Nanobody design against a bacterial DUF2958 domain-containing protein

The target is a DUF2958 domain-containing protein from bacteria.

Target sequence: MQLLTKEIEKKLPKLHSQEEVSNPKIIVKFFHPLSSWTWFVVEGGIDPDGDWLFFGLVDGFEKELGYFSLKELKEIRVRGIGIERDKFFGYDHRLEEFN

Starting nanobody, numbered sequentially along the chain: QVQLVESGGGLVQAGGSLRLSCAVSGRTYYTNYVGWFRQAPGKEREFVATIRARGGRTLYADSVKGRFTISRDTAKNMVFLQMNSLKIEDTALYYCAVLVFALGVRPEDYEYYNYWGQGTQVTVSS

A model of the two together, with the target as the first chain:
């Protein structure tokens, strides 16, 4: 499954642009279908190494705000199953709904 | 790819203070936490304090809360540990460490930190 589409790329605010926003808009949700792990992305951009770097909320062992990369997400496998994009999540959610 | 250099350790009397420094360099854009851990002889590496790179949220071990303060200089990529009211049981080798991956984990768990310094010795005498 393609995680980062051109539509999502166009909607992503630049890295650091939401630092002063207390309840930023979630642009995309990634999840693992065999676990409860979820990534809610609020910002993104290309890092100096040419990879996409995201900032958002990660709901794993803990709920943590932080950076993660597209390459990191693509490398996650549990029983051979990778990370998926929630195609039905939409664009009308904000970070505090899930924090 | 991330290098860490600790400094500021030494010998101090109980009740005294020390300030540890950690210079962080390399590919730091992925850094989520910079933390301090310590290890006394014959003991497992122990969480002391950590600071989130974005927003500066701090977390402390109960044993140091109120006595130690973690802080950062973002312009210089430096992290500091101010240690006040030092006790004999604070004697240890103090490590700076960086968590760059494994989001959604407990940042007090040393096993999730990807890069480590060589440590600086703190010795508290009576």
């Amino acid at each position: 499954m393609q995680l980062l589409t051109k539509e999502i790329e166009k909607k992503l605010p630049k890295l650091h642009s939401q630092e002063e926003v207390s309840n930023p808009k979630i642009i995309v949700k990634f999840f693992h279908p065999l676990s409860s792990w979820t990534w809610f992305v609020v910002e993104g951009g290309i890092d100096p190494d040419g990879d996409w770097l995201f900032f958002g909320l990660v709901d794993g062992f803990e709920k943590e705000l932080g950076y993660f990369s597209l390459k990191e997400l693509k490398e996650i496998r549990v029983r051979g199953i990778g990370i998926e994009r929630d195609k039905f999540f939409g664009y009308d959610h904000r970070l505090e709904e899930f924090n | 790819q991330v290098q860490l250099v600790e400094s500021g350790g030494g010998l101090v009397q109980a009740g005294g203070s020390l300030r540890l420094s950690c210079a962080v360099s390399g590919r730091t854009y992925y850094t989520n936490y910079v933390g301090w851990f310590r290890q006394a002889p014959g003991k497992e590496r122990e969480f002391v304090a950590t600071i989130r790179a974005r927003g500066g949220r701090t977390l402390y071990a109960d044993s140091v809360k109120g006595r130690f303060t973690i802080s950062r200089d973002t312009a210089k990529n430096m992290v500091f540990l101010q240690m006040n009211s030092l006790k004999i049981e604070d004697t240890a080798l103090y490590y700076c460490a960086v968590l760059v991956f494994a989001l959604g984990v407990r940042p007090e768990d040393y096993e999730y930190y990807n890069y480590w310094g060589q440590g600086t010795q703190v010795t508290v005498s009576s």

All structures here are predicted, and every shift in binding is a computational model's assessment of them, not a measurement.

Trial 1. With Y29R/R57K in the binder, predicted affinity falls, and the starting design remains the current lead. Y29 in CDR1 rests against target P48, while R57 in CDR2 has no steady partner. The variant cannot be placed reliably on the target. Losing an aromatic ring against proline is a plausible cost, but the two changes are not separated.

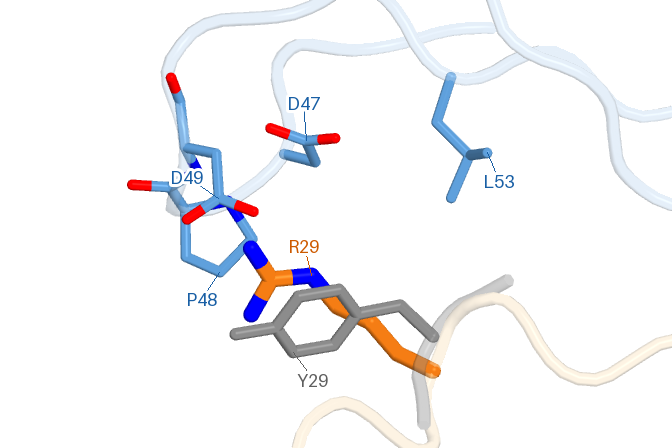
Y29R overlaid on the earlier pose near target D47, P48, D49 and L53, with the old side chain gray, the new one orange and target residues blue. Here and below, any dashes link polar atoms that lie close in one sampled model; only those that persist from model to model count as bonds in the text.

Trial 2. Y30Q/R57F also lowers predicted affinity and is dropped. In the current lead, Y30 of CDR1 lies against target L53, and a polar, flexible glutamine may cover that leucine less well than a ring does. The variant's binding position is uncertain, so what phenylalanine does at binder position 57 is unknown.

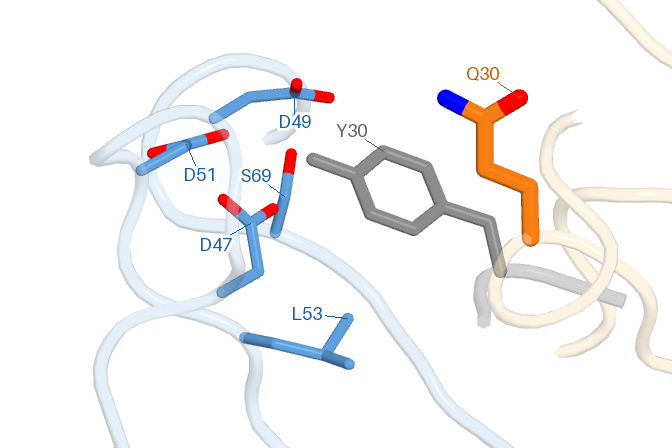
Y30Q overlaid on the earlier pose, beside target D47, D49 and L53.

Trial 3. Predicted affinity falls with R52W/G104H, and neither change is kept. R52 in CDR2 touches target L65, and G104 in CDR3 forms backbone-to-backbone hydrogen bonds with target F61 and E62. Bulky rings could disturb either site, but the model offers no dependable arrangement that would show which.

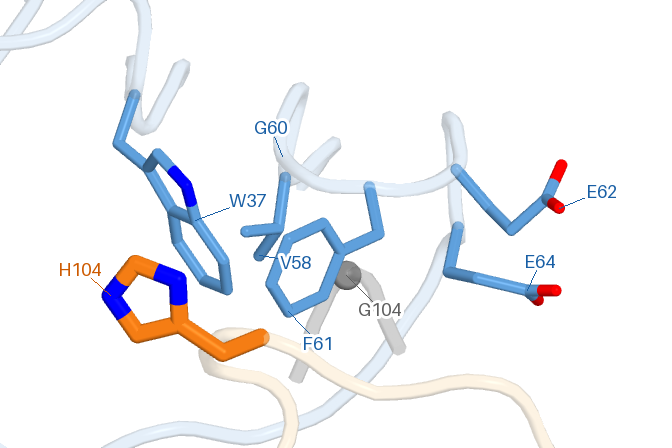
G104H overlaid on the earlier pose, near target W37, F61 and E62.

Trial 4. G104F alone leaves predicted affinity about level. The backbone hydrogen bonds to target F61 and E62 give way to ring packing against target W37 and F61, and binder L103 gains contact with target W39 and I76. The new hydrophobic contacts seem roughly to offset the lost bonds. The current lead keeps its glycine.

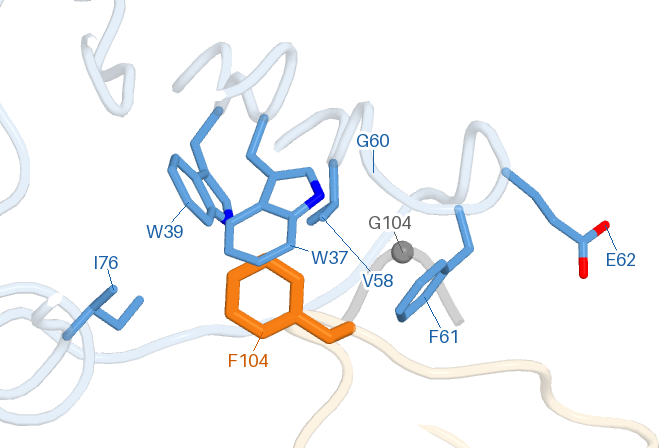
G104F among target W37, W39, F61, E62 and I76.

Trial 5. Predicted affinity rises with Y33F/Y112F, which becomes the current lead. In CDR1, F33 still lies against target E64 but lacks the hydroxyl that hydrogen-bonded to it, and binder R57 now forms a salt bridge with that glutamate. In CDR3, Y112 only grazes target F61, and F112 has no consistent contact. Giving the carboxylate a charged partner may explain the gain, though neither change is tested alone.

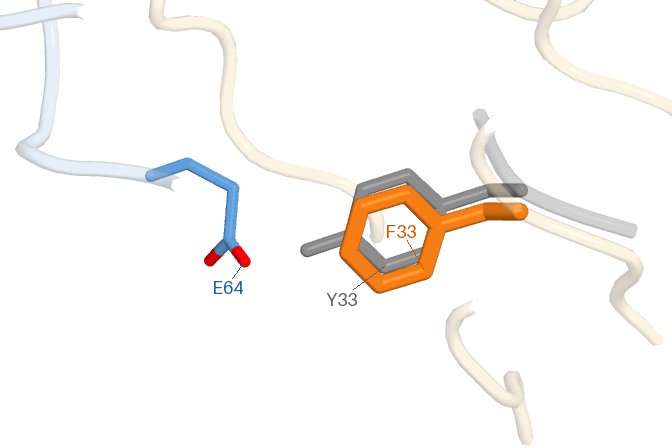
Y33F beside target E64.

Trial 6. R52G/F101I leaves predicted affinity essentially unchanged and is not adopted. Binder position 52 gives up a salt bridge to target E64 and contact with L65, position 101 in CDR3 no longer reaches target E72, and binder R106 loses its salt bridge to target E62. The contacts do not explain why these losses cost so little.

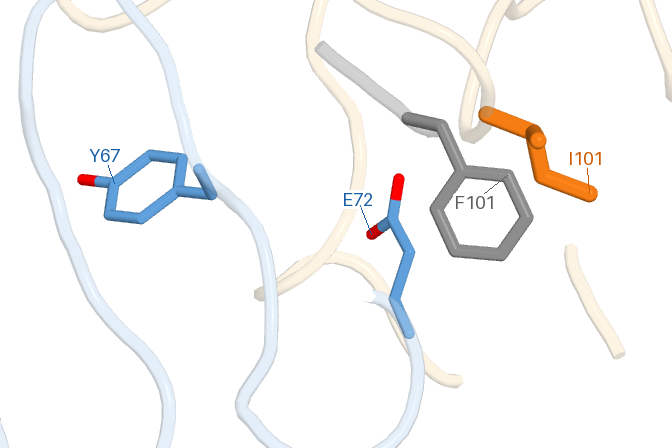
F101I near target Y67 and E72.

Trial 7. F33P makes predicted affinity fall sharply, so F33 stays. The binder's ring against target E64 is removed, and no reliable binding position emerges. Proline also restricts the backbone and lacks an amide hydrogen, so it may distort the end of CDR1 as well as leave a gap.

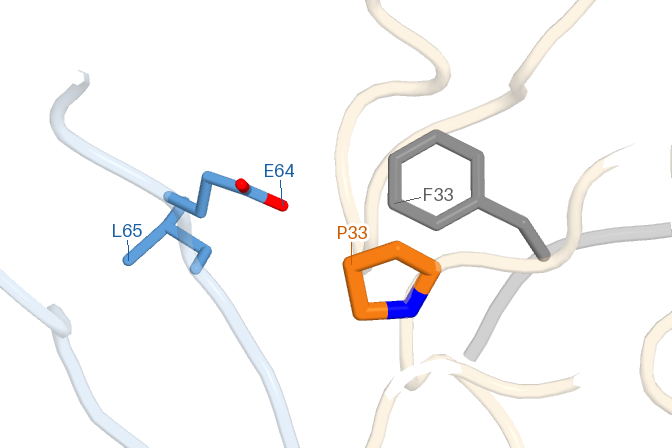
F33P near target E64 and L65.

Trial 8. Y29W/N32L brings a large fall in predicted affinity and is discarded. In the current lead, Y29 lies along target D47 and P48 and hydrogen-bonds to D49. Binder N32, also in CDR1, fits against target G66 and Y67 and hydrogen-bonds to the latter's backbone. Tryptophan lacks the tyrosine hydroxyl and leucine the asparagine amide, so both polar links may suffer, although the variant's placement is too uncertain to tell.

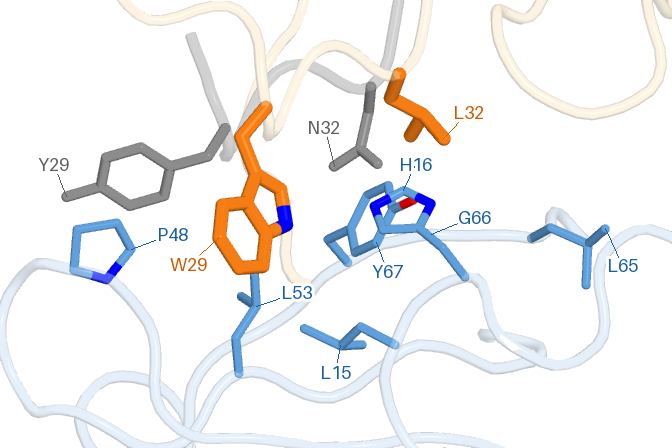
Y29W/N32L with target H16, P48, L53, G66 and Y67.

Trial 9. Predicted affinity falls steeply with Y29Q/R54K, leaving the current lead in place. R54 in CDR2 stretches across target E19, F55 and Y67 and forms salt bridges with E19 and E43. Lysine keeps the charge but not the flat guanidinium group, which suits both carboxylates and aromatic rings. The variant has no trustworthy modelled complex, and the loss of binder Y29 could equally be responsible.

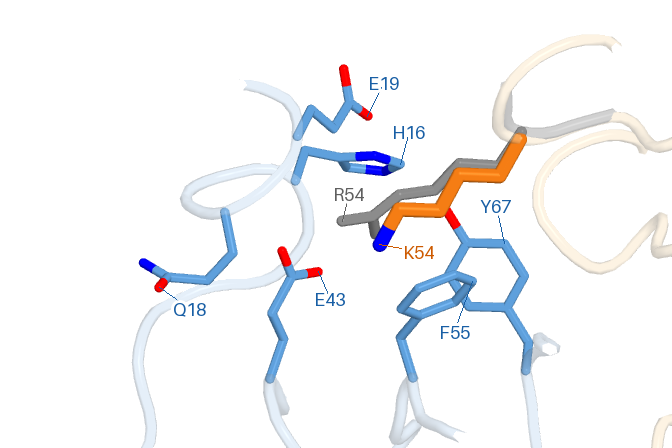
R54K overlaid on the earlier pose, near target E19, E43, F55 and Y67.

Trial 10. With Y30H, predicted affinity rises, and the change joins the current lead. Histidine does what tyrosine does here in the preceding lead, hydrogen-bonding to target D47 and resting on L53. A smaller polar ring may sit more comfortably beside this acidic loop, but the contacts themselves do not account for the gain.

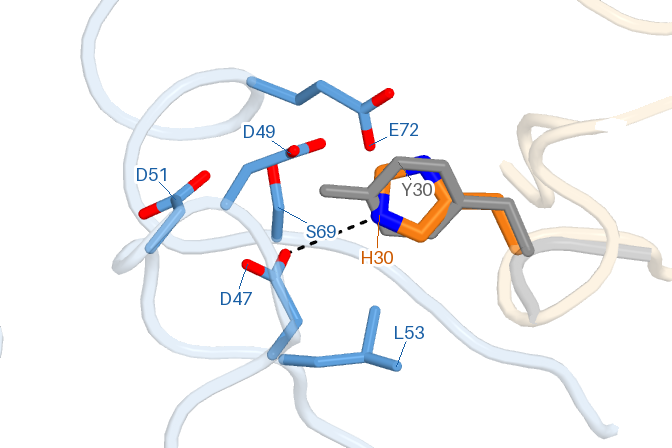
Y30H beside target D47, D49, D51 and L53.

Trial 11. Y29D/N32Y sends predicted affinity far down and is set aside. The model cannot settle on how this variant binds. Aspartate replaces the ring on target P48 with a negative charge near D47 and D49, where repulsion is likely. Tyrosine may also be too large for the spot where binder N32 meets the backbone of target Y67.

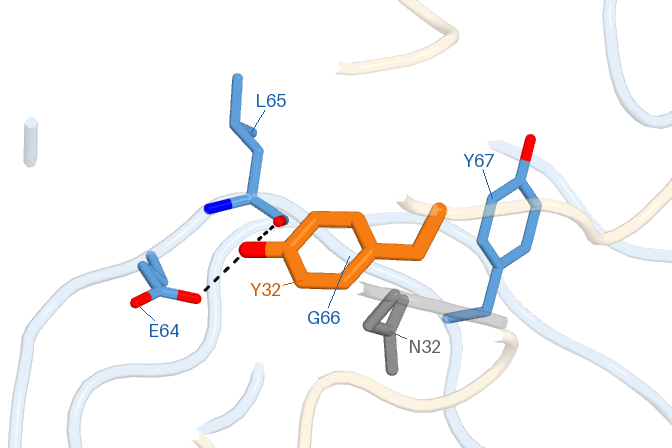
N32Y near target E64, L65, G66 and Y67.

Trial 12. Predicted affinity falls heavily with F33Y/R54I, and both changes are dropped. Position 33, next to target E64, returns to a residue that the starting design accommodates. Isoleucine cannot reproduce binder R54's salt bridge to target E43 or its hydrogen bond to target Y67. That makes R54I the likelier cause, though the changes come together and the new contacts cannot be read with confidence.

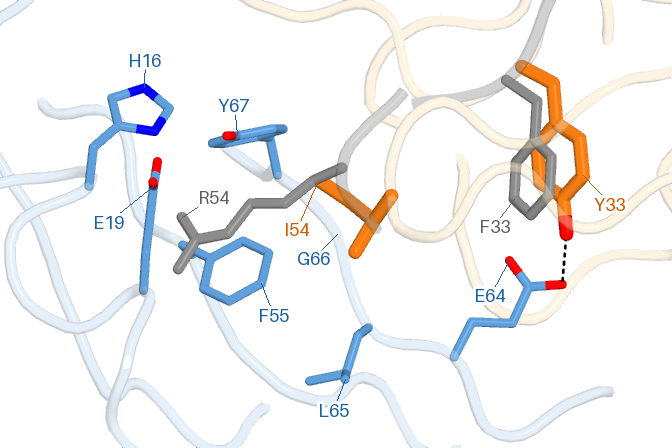
F33Y/R54I with target E19, F55, E64 and Y67.

Trial 13. N32R on its own causes a large fall in predicted affinity, and N32 is retained. No convincing bound arrangement remains. Although the target has many acidic residues, this binder position faces the main chain around target G66 and Y67, where a short amide probably fits much better than a long, charged side chain.

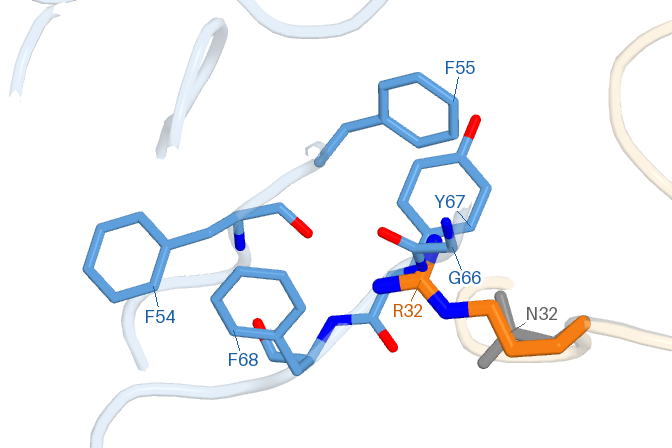
N32R overlaid on the earlier pose, near target F55, G66, Y67 and F68.

Trial 14. With R54F, predicted affinity falls a long way, so the arginine stays. Phenylalanine keeps contact with target F55 and reaches L65, but loses the contacts with target E19 and Y67 and the salt bridge to E43. Binder R106 gains contact with target F61. The result suggests that hydrophobic packing cannot replace arginine's charge and hydrogen bonding at this partly acidic site.

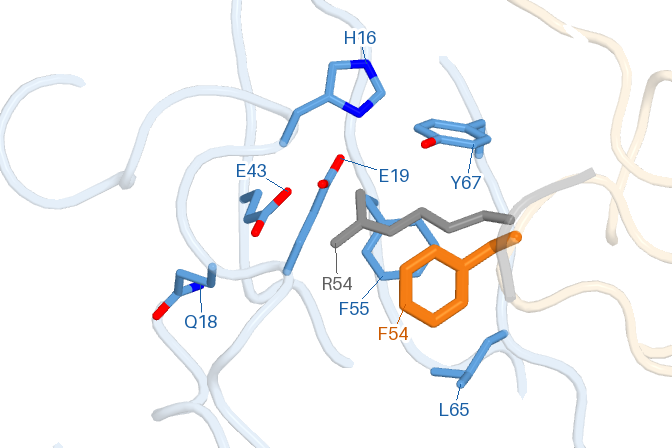
R54F among target E19, E43, F55, L65 and Y67.

Trial 15. N32L, this time alone, lowers predicted affinity and is not kept. Leucine lies against target L65 and G66, without the hydrogen bond to the Y67 backbone. Elsewhere, binder Y29 loses its bond to target D49, and binder G104 its bonds to target F61 and E62. New hydrogen bonds involving backbone link binder Y29 and L103 to target H16 and W39, respectively, and binder H30 meets target Y67. Such scattered shifts suggest that N32 helps align the whole interface.

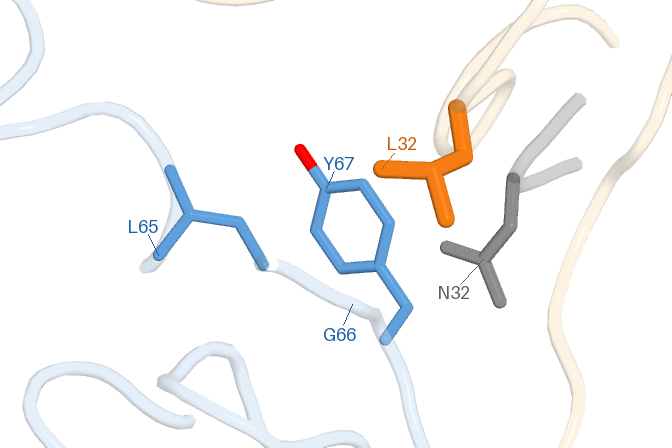
N32L beside target L65, G66 and Y67.

Trial 16. Predicted affinity rises with R27K/L103A, and both changes are carried forward. In CDR1, lysine preserves the salt bridge to target D49. In CDR3, L103 only brushes target W37, V58 and G60, whereas alanine settles against V58 and G66. Binder R106 and F112 also gain contact with target F61. The smaller side chain may let the loop sit closer, though a contribution from R27K cannot be excluded.

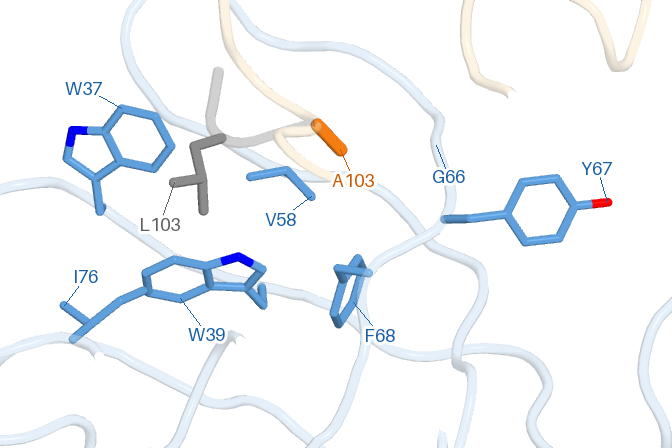
L103A near target W37, W39, V58 and G66.

Trial 17. H30L/F33A produces a steep fall in predicted affinity, and the current lead stands. Binder H30 rests on target L53, but leucine only skims D47. Alanine at binder position 33 no longer reaches target E64. Binder R57 also loses its salt bridge to that glutamate, and binder R52 its contact with target L65, so one or both CDR1 rings may help hold CDR2 against the target.

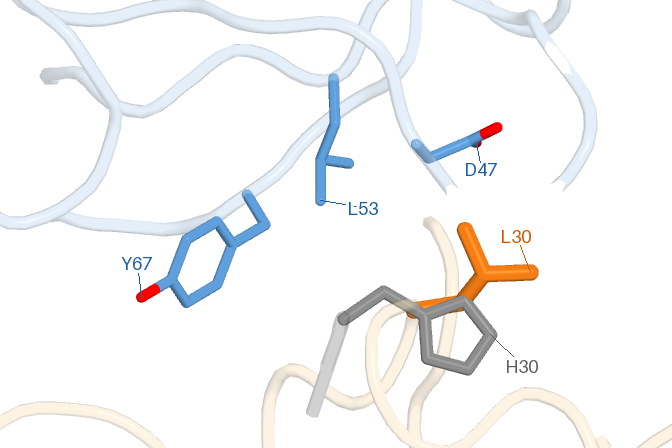
H30L near target D47, L53 and Y67.

Trial 18. F101Y raises predicted affinity and enters the current lead. Where phenylalanine touches target E72, tyrosine lies against target L53, F68 and S69. The ring appears to find a broader, more hydrophobic seat, with a polar edge that may suit its hydroxyl, although no new hydrogen bond is seen.

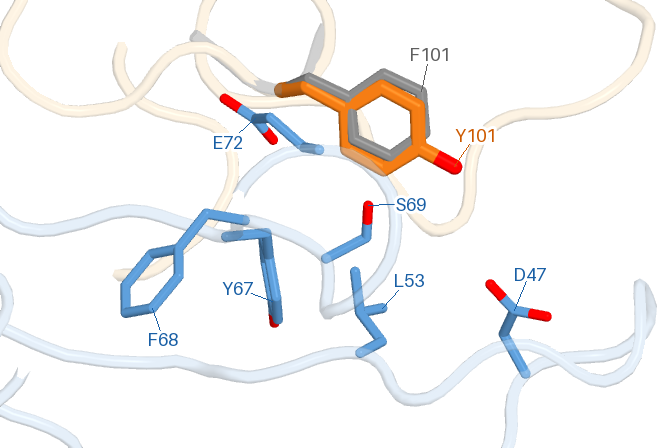
F101Y among target L53, F68, S69 and E72.

Trial 19. Predicted affinity falls sharply with K27R/G104F, which is discarded. Arginine keeps the salt bridge to target D49. Binder F104 trades the backbone bonds to target F61 and E62 for packing against W37, W39, F61 and I76. Its neighbours shift too: A103 leaves target V58 and G66 and hydrogen-bonds to W39, A102 moves its backbone bond from target E72 to Y67, and Y101 also meets target Y67. Since G104F is about neutral in trial 4, it may conflict with the remodelled CDR3, though the effect of K27R is not isolated.

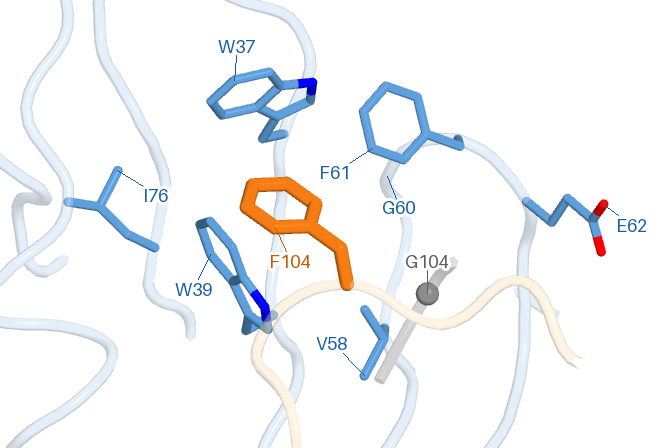
G104F with target W37, W39, V58, F61, E62 and I76.

The best design is the lead from trial 18, which carries R27K/Y30H/Y33F/F101Y/L103A/Y112F. Its predicted affinity is far above that of the starting design, and its interface is modelled with confidence.

Final sequence: QVQLVESGGGLVQAGGSLRLSCAVSGKTYHTNFVGWFRQAPGKEREFVATIRARGGRTLYADSVKGRFTISRDTAKNMVFLQMNSLKIEDTALYYCAVLVYAAGVRPEDYEFYNYWGQGTQVTVSS

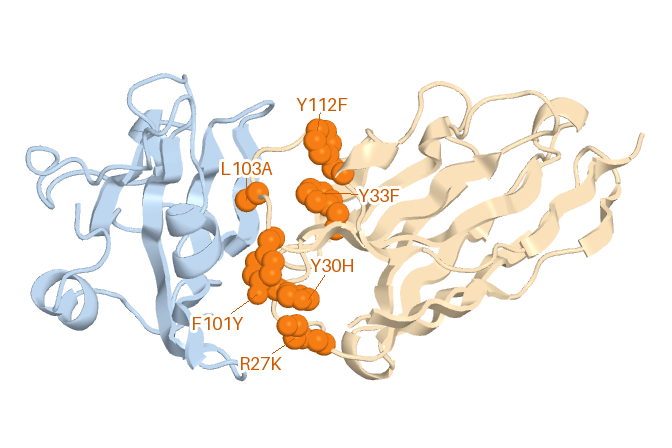
The whole final complex, with the target pale blue, the binder pale orange and side chains that differ from the start as orange spheres.

Against this target, the predictions most clearly favor a short amide at binder position 32, bonded to the backbone of target Y67, and an arginine at 54, spanning target E19, E43, F55 and Y67. Every variant that replaces either has lower predicted affinity, including single changes. In CDR1 they also favor phenylalanine at 33 against target E64 and histidine at 30, although H30 is not among the steady contacts of the final model. Binder Y29 and a positive residue at 27 meet the target's acidic D47 to D49 loop, but these positions are only ever changed alongside others. Binder R52 and R57 pair with target E64, though R52 appears dispensable.

In CDR3, the predictions favor tyrosine at 101 against target L53, F68 and S69, followed by small residues that lie close to the surface: A103 against target V58 and G66, and G104 bonded to the backbone of target F61 and E62. They argue against leucine or larger side chains at 32, hydrophobic replacements at 54 and proline at 33. Less certainly, they discourage removing the rings at 29, 30 and 33, or adding bulk at 104 once Y101 and A103 are in place.